# Mutating a nanobody against a Pseudomonadota transcriptional regulator

The target, a transcriptional regulator from Pseudomonadota (possibly one domain of it): MQIKPIRTVADNEAALKRIEQLFDAEPNTLEGDELEVLLTLVSAFEDAHFPIEAPDPIAAIQFRMEQ

The starting nanobody, numbered sequentially along the chain: QVQLVESGGGLVQAGGSLRLSCAASGRTSSIDAVGWFRQAQGKEREFVATILFDIRFSYYTNSVKGRFTISRDDATNTVYLQMNSLKPEDTAIYYCAADTERRYPGYTSEEVYDYWGQGTQVTVSS

The predicted pose of the binder on its target:
């Protein structure tokens, strides 16, 4: 696989499909290395786009009112 | 130091359902993945399913896809294995296991899991 950034939900879904195909790969193989890279990229995407805690809605309203 | 305790095993007729629980205690914030393995009498222990904690991803062995669902409840530090459409060949001792060392790849292999529960028996009668 060529290394590509994950920029969209569709990119992330494609990465997850590839992860499923590779999940049983052995350590220290080309497939295992690709899997590790993809897991890192998806983790970064999901941290940025699906955070565990949503922003406080009151803080978001207050920020908008100050604009 | 993580402790895992399985529960929810039992006797069920073919076609039935069971939900297994894996309750984690201790340093649960260090857990990166939880897997389920099973061992039938006279056979080696085999991978069933795993759920990763860093991303929204779960993986299943082919023989249980569409029948088993692994899920996680962060509030109670519990991982579940919902087992539907059970078959006699699903009869086994089921173990949950936790990885705390972030060992990518290899989560279908026992060797990457540091902590293991005591196991719970599932018996599916015909």
């Amino acid at each position: 696989m060529q290394i590509k950034p994950i920029r969209t939900v569709a990119d992330n879904e494609a990465a997850l499909k590839r992860i499923e195909q590779l999940f049983d790969a052995e350590p220290n193989t080309l497939e295992g290395d690709e899997l590790e890279v993809l897991l890192t990229l998806v983790s970064a995407f999901e941290d940025a786009h699906f955070p565990i805690e949503a922003p406080d809605p009151i803080a978001a309203i207050q920020f908008r009112m100050e604009q | 130091q993580v402790q895992l305790v399985e529960s929810g095993g039992g006797l069920v007729q073919a076609g039935g359902s069971l939900r297994l629980s894996c309750a984690a205690s201790g340093r649960t914030s260090s857990i990166d993945a939880v897997g389920w393995f099973r061992q039938a009498q006279g056979k080696e222990r085999e991978f069933v399913a795993t759920i990763l904690f860093d991303i929204r991803f779960s993986y299943y062995t082919n023989s249980v896809k569409g029948r088993f669902t692994i899920s996680r409840d962060d509030a109670t530090n519990t991982v579940y294995l919902q087992m539907n459409s059970l078959k006699p060949e699903d009869t086994a001792i089921y173990y949950c296991a936790a990885d705390t060392e972030r060992r990518y790849p290899g989560y279908t292999s026992e060797e990457v899991y540091d902590y293991w529960g005591q196991g719970t028996q599932v018996t599916v009668s015909s």

The structures and binding effects described here may be plausible, but all are computed and none is measured.

## Trial 1: T50I

Binder Thr50, in CDR2, rests against target Phe23. With isoleucine there, predicted affinity is essentially unchanged. Ile50 touches the same ring, so either β-branched side chain seems to serve. The starting sequence remains the working design.

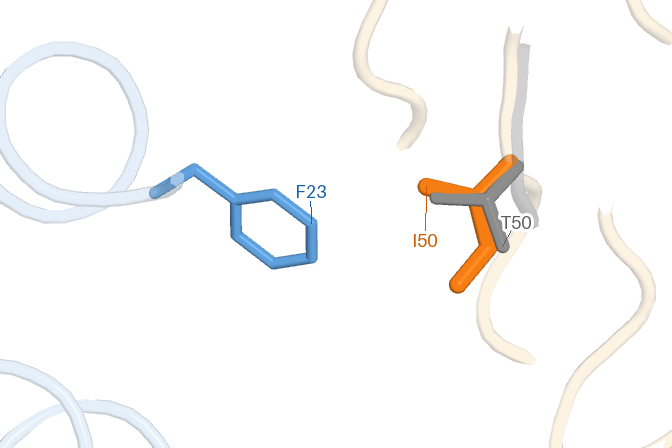
T50I beside target Phe23, with the old side chain gray, the new one orange and target residues blue. Dashes in these pictures mark polar contacts in a single prediction; a bond that most other predictions lack is treated as absent in the text.

## Trial 2: T108S

In CDR3, binder Thr108 packs against target Phe23 and Asp24 and hydrogen-bonds to the latter. The serine variant ranks about the same and is not kept. Ser108 retains the bond but loses the packing, perhaps offset by new contacts between binder Tyr59 and Asp24.

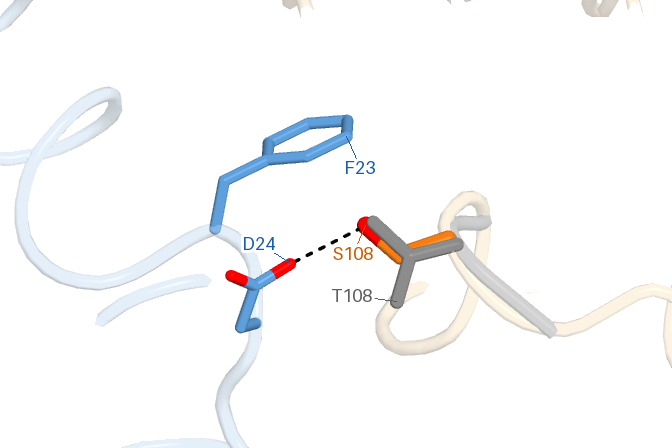
T108S with target Phe23 and Asp24, the old binder overlaid on the new pose.

## Trial 3: R56N+F57H

Binder Arg56 lies against target Glu46 and hydrogen-bonds to it and to the Phe50 backbone, while its CDR2 neighbor Phe57 covers target Leu16, Ile19, Glu20 and Phe23. Together, the mutations are predicted to weaken binding. Asn56 has no stable contact and His57 reaches only Leu16. Either loss could be responsible, and both mutations are dropped.

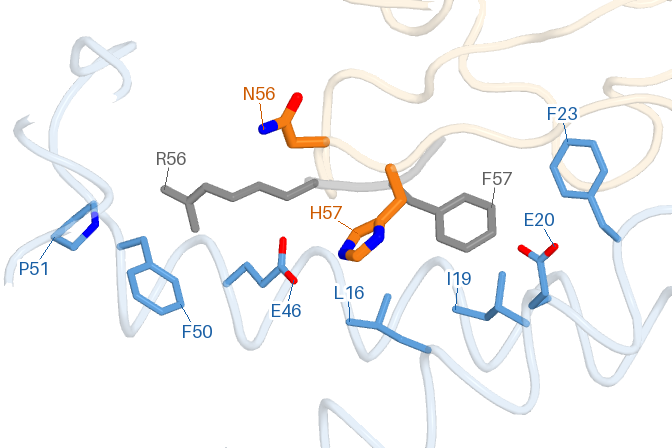
R56N+F57H with target Leu16, Ile19, Glu20, Phe23, Glu46 and Phe50.

## Trial 4: F57T

Binder Phe57 alone now changes, giving up the ring that spans target Leu16 to Phe23. The threonine variant ranks worse. Its pose is too uncertain to read contacts from, though a small polar residue would probably cover this largely hydrophobic patch poorly.

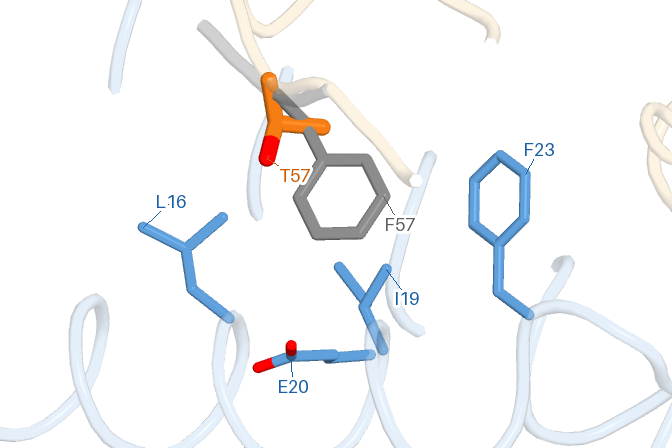
F57T near target Leu16, Ile19, Glu20 and Phe23.

## Trial 5: F57M

Flexible, nonpolar methionine takes the place of binder Phe57 on the same patch. Predicted affinity falls. Met57 reaches target Ile19, Glu20 and Phe23 but not Leu16, and may fit less snugly than a flat ring.

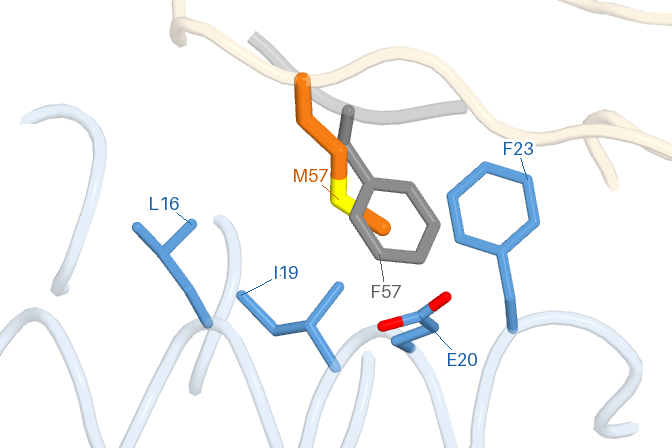
F57M with target Leu16, Ile19, Glu20 and Phe23.

## Trial 6: F57L

Leucine offers that patch a branched hydrocarbon instead of binder Phe57. This variant is predicted to bind more weakly, and Leu57 touches only target Ile19 and Phe23. Hydrophobicity alone appears insufficient without phenylalanine's size and shape, so Phe57 stays.

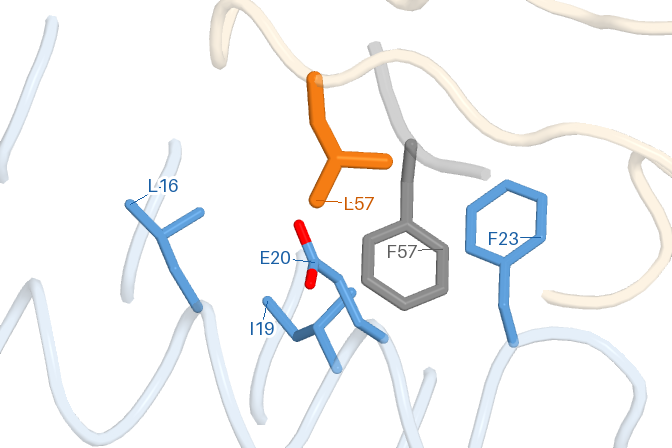
F57L with target Leu16, Ile19, Glu20 and Phe23.

## Trial 7: Y107W

Binder Tyr107, in CDR3, leans on target Phe23. Tryptophan here is predicted to strengthen binding. Its larger ring system keeps Phe23 and also reaches Leu39, probably burying more nonpolar surface across the two helices. Y107W joins the working design.

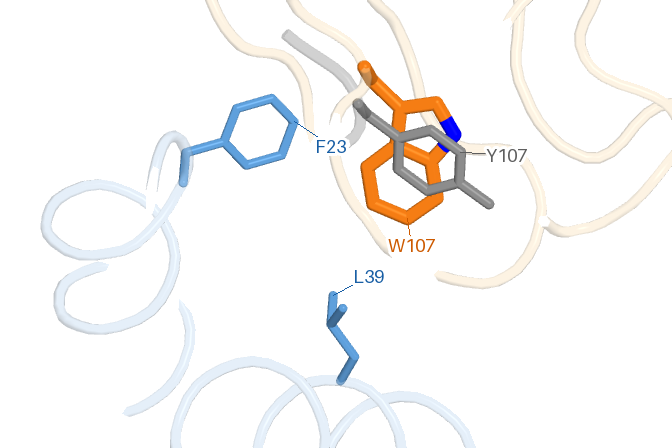
Y107W with target Phe23 and Leu39.

## Trial 8: Y59K

In CDR2, binder Tyr59 lies against target Glu20 and Phe23. With lysine, predicted affinity falls sharply. Lys59 forms a salt bridge with Glu20 and still touches Phe23, but an ion pair apparently cannot replace the ring's broad packing. Tyr59 is retained.

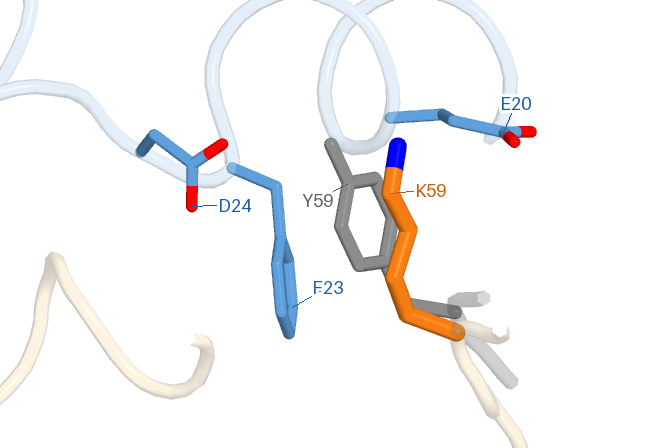
Y59K with target Glu20, Phe23 and Asp24.

## Trial 9: S109R

Binder Ser109, in CDR3, has no lasting contact with the target. The arginine variant is predicted to bind more tightly. Arg109 forms salt bridges with target Asp24 and Glu26 and a hydrogen bond to the Asp24 backbone. A long, positive side chain likely suits this acidic loop, and S109R is carried forward.

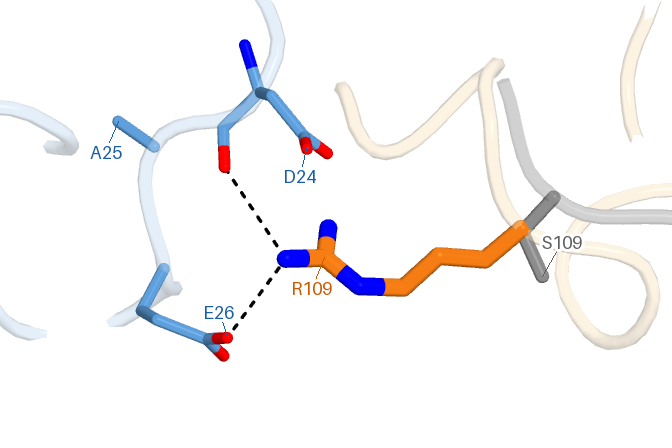
S109R with target Asp24, Ala25 and Glu26.

## Trial 10: P105L

In the working design, CDR3 residue Pro105 sits on target Leu35, Glu36 and Leu39. Leucine leaves the ranking about level and is not adopted. Leu105 touches target Pro27 instead, while binder Tyr104 loses Pro27 and Arg109 loses its backbone hydrogen bond. The contacts do not explain why this costs so little.

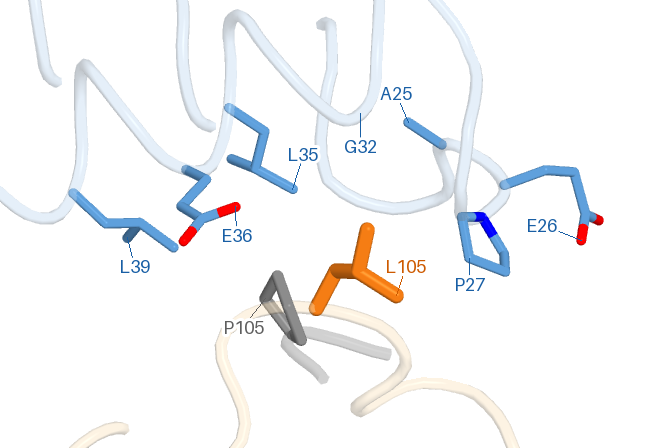
P105L with target Pro27, Leu35, Glu36 and Leu39.

## Trial 11: D54I

Binder Asp54, in CDR2, hydrogen-bonds to target Ser43. Predicted affinity holds steady with isoleucine, and the working design stays as it is. Ile54 bonds to Ser43 through its backbone, so the carboxylate seems dispensable. Binder Ile55 gains target Leu39 as Phe57 loses Leu16, possibly an even trade.

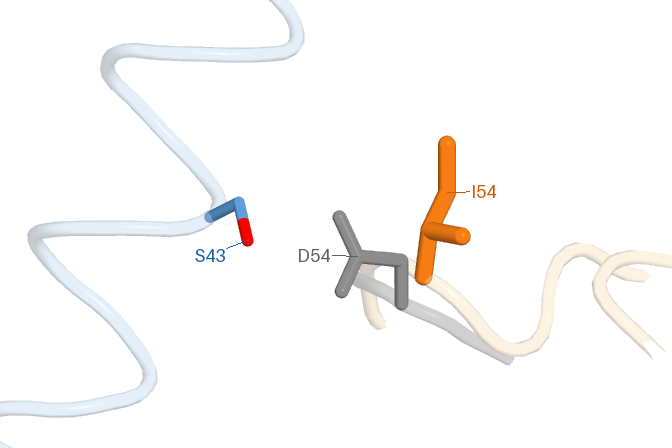
D54I beside target Ser43.

## Trial 12: T108S

This mutation returns, now between binder Trp107 and Arg109, where Thr108 touches target Phe23 and hydrogen-bonds to Asp24. The variant ranks far worse and is discarded. Ser108 keeps the bond, but the Phe23 contact disappears, as does the salt bridge from Arg109 to Asp24. Threonine's methyl group may help position an arginine that was absent in trial 2, so a once neutral mutation needs retesting when its neighbors change.

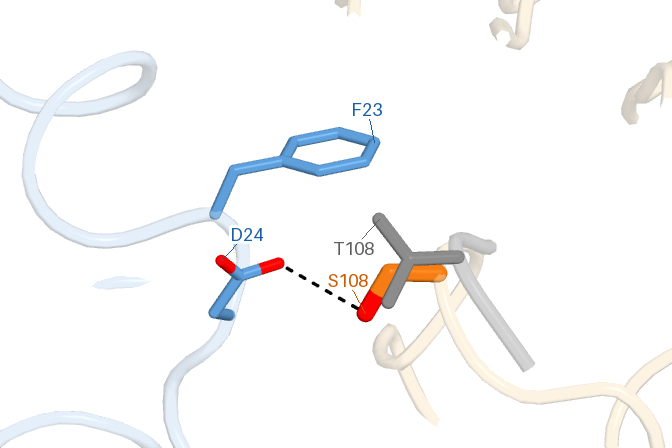
T108S with target Phe23 and Asp24.

## Trial 13: Y59E

Glutamate replaces binder Tyr59, the ring against target Glu20 and Phe23. The mutation is predicted to weaken binding greatly. Glu59 still touches Phe23 but brings a like charge close to Glu20, and the pose shifts. Repulsion may contribute, yet lysine also fared badly, making the missing ring the likelier common cause. Tyr59 stays.

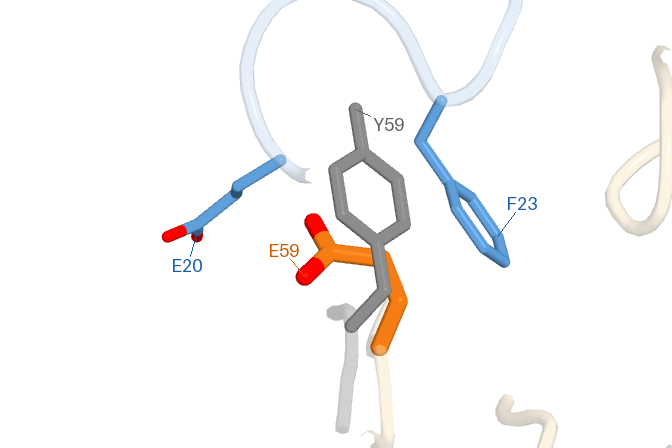
Y59E with target Glu20 and Phe23.

## Trial 14: R56G

Binder Arg56 packs against target Glu46 and Phe50, and its backbone hydrogen-bonds to Glu46. Glycine ranks worse and is not kept. Gly56 holds no steady contact, even through its backbone, and binder Asp54 ends up near the like-charged target Asp47. Arginine's long side chain probably anchors this edge of CDR2.

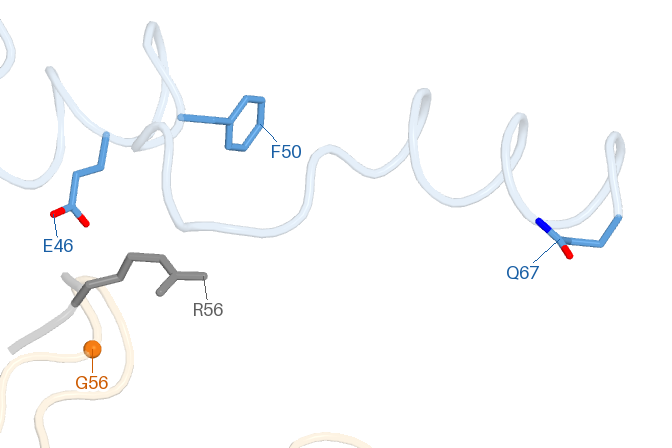
R56G with target Glu46 and Phe50.

## Trial 15: R109P

Proline replaces binder Arg109, the partner of target Asp24 and Glu26. Predicted affinity falls steeply, so arginine remains. Pro109 makes no stable contact, and binder Pro105 and Asp54 lose target Leu39 and Ser43, respectively. The missing salt bridges likely matter, and proline may also distort CDR3.

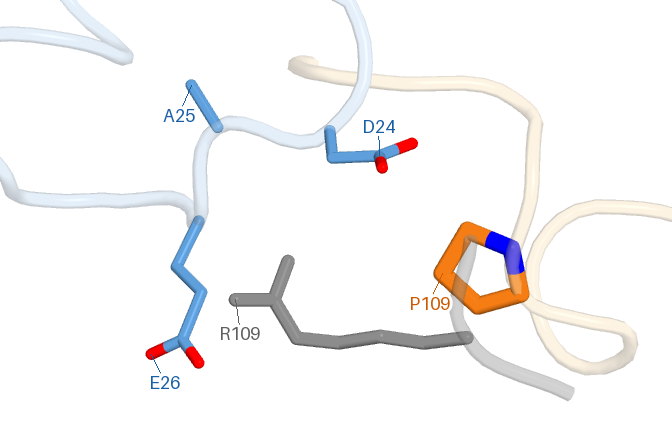
R109P with target Asp24, Ala25 and Glu26.

## Trial 16: D54I+V112F

Binder Asp54 hydrogen-bonds to target Ser43, whereas Val112, in CDR3, has no regular target contact. The double mutant is predicted to bind more tightly and becomes the working design. Ile54 repeats the contact changes of trial 11, Phe112 only grazes target Pro27, and binder Tyr104 gains target Gly32. Since D54I alone was neutral, the gain presumably involves V112F, by itself or in combination, though these modest contacts do not fully explain it.

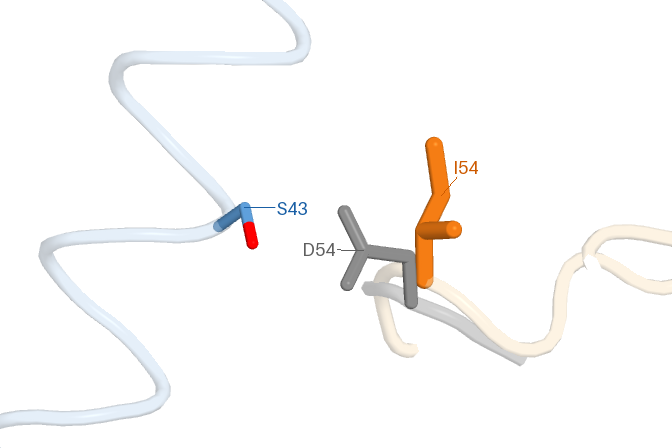
D54I, one of the paired mutations, beside target Ser43.

## Trial 17: F53Y+P105T

Binder Phe53, in CDR2, has no persistent target contact, and Pro105 rests on target Leu35, Glu36 and Leu39. With both mutated, predicted affinity falls and the pair is dropped. Tyr53 also stays clear of the target. Thr105 moves to Pro27 and hydrogen-bonds to the Ala25 backbone, while binder Tyr104 loses its bonds to the Ala25 and Glu26 backbone. That rearrangement may be the cost, but neither mutation is tested alone.

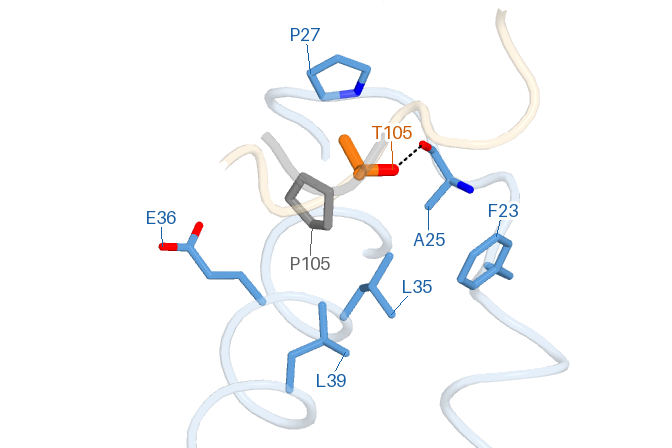
P105T with target Ala25, Pro27, Leu35, Glu36 and Leu39.

## The resulting design

The best design carries D54I+Y107W+S109R+V112F. It ranks far better than the start, and its interface is predicted with confidence.

Its sequence: QVQLVESGGGLVQAGGSLRLSCAASGRTSSIDAVGWFRQAQGKEREFVATILFIIRFSYYTNSVKGRFTISRDDATNTVYLQMNSLKPEDTAIYYCAADTERRYPGWTREEFYDYWGQGTQVTVSS

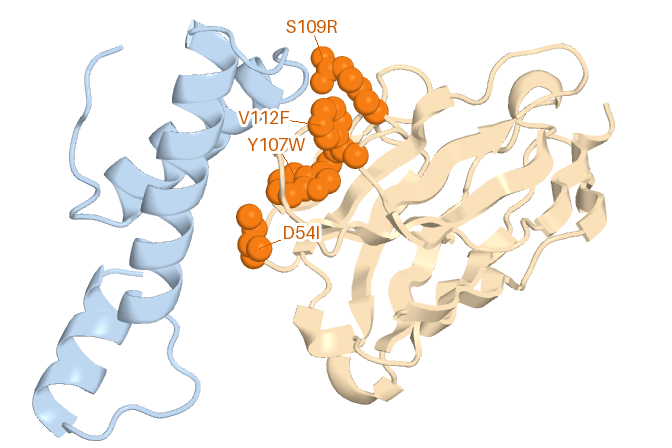
The final complex, with the target pale blue, the binder pale orange and the mutated side chains as orange spheres.

## What this target wants from a binder

The predictions favor broad coverage of target Phe23, which binder Thr50, Leu52, Phe57, Tyr59, Trp107 and Thr108 surround. Aromatic rings do best at binder positions 57 and 59, and tryptophan at 107 extends the packing to target Leu39.

At the target's acidic Asp24–Glu26 loop, they favor arginine at binder position 109 with threonine at 108. Binder Tyr104 bonds to that loop's backbone, and Pro105 packs on the following helix, although leucine is tolerated there. Around target Ser43, Glu46 and Phe50, binder Ile55 and the long Arg56 supply the packing. Position 50 accepts isoleucine, as does 54, where a predicted gain appears only alongside Phe112.

The predictions argue against smaller or nonaromatic residues at binder position 57, either charge at 59, glycine at 56, proline at 109, and serine at 108 once Arg109 is present.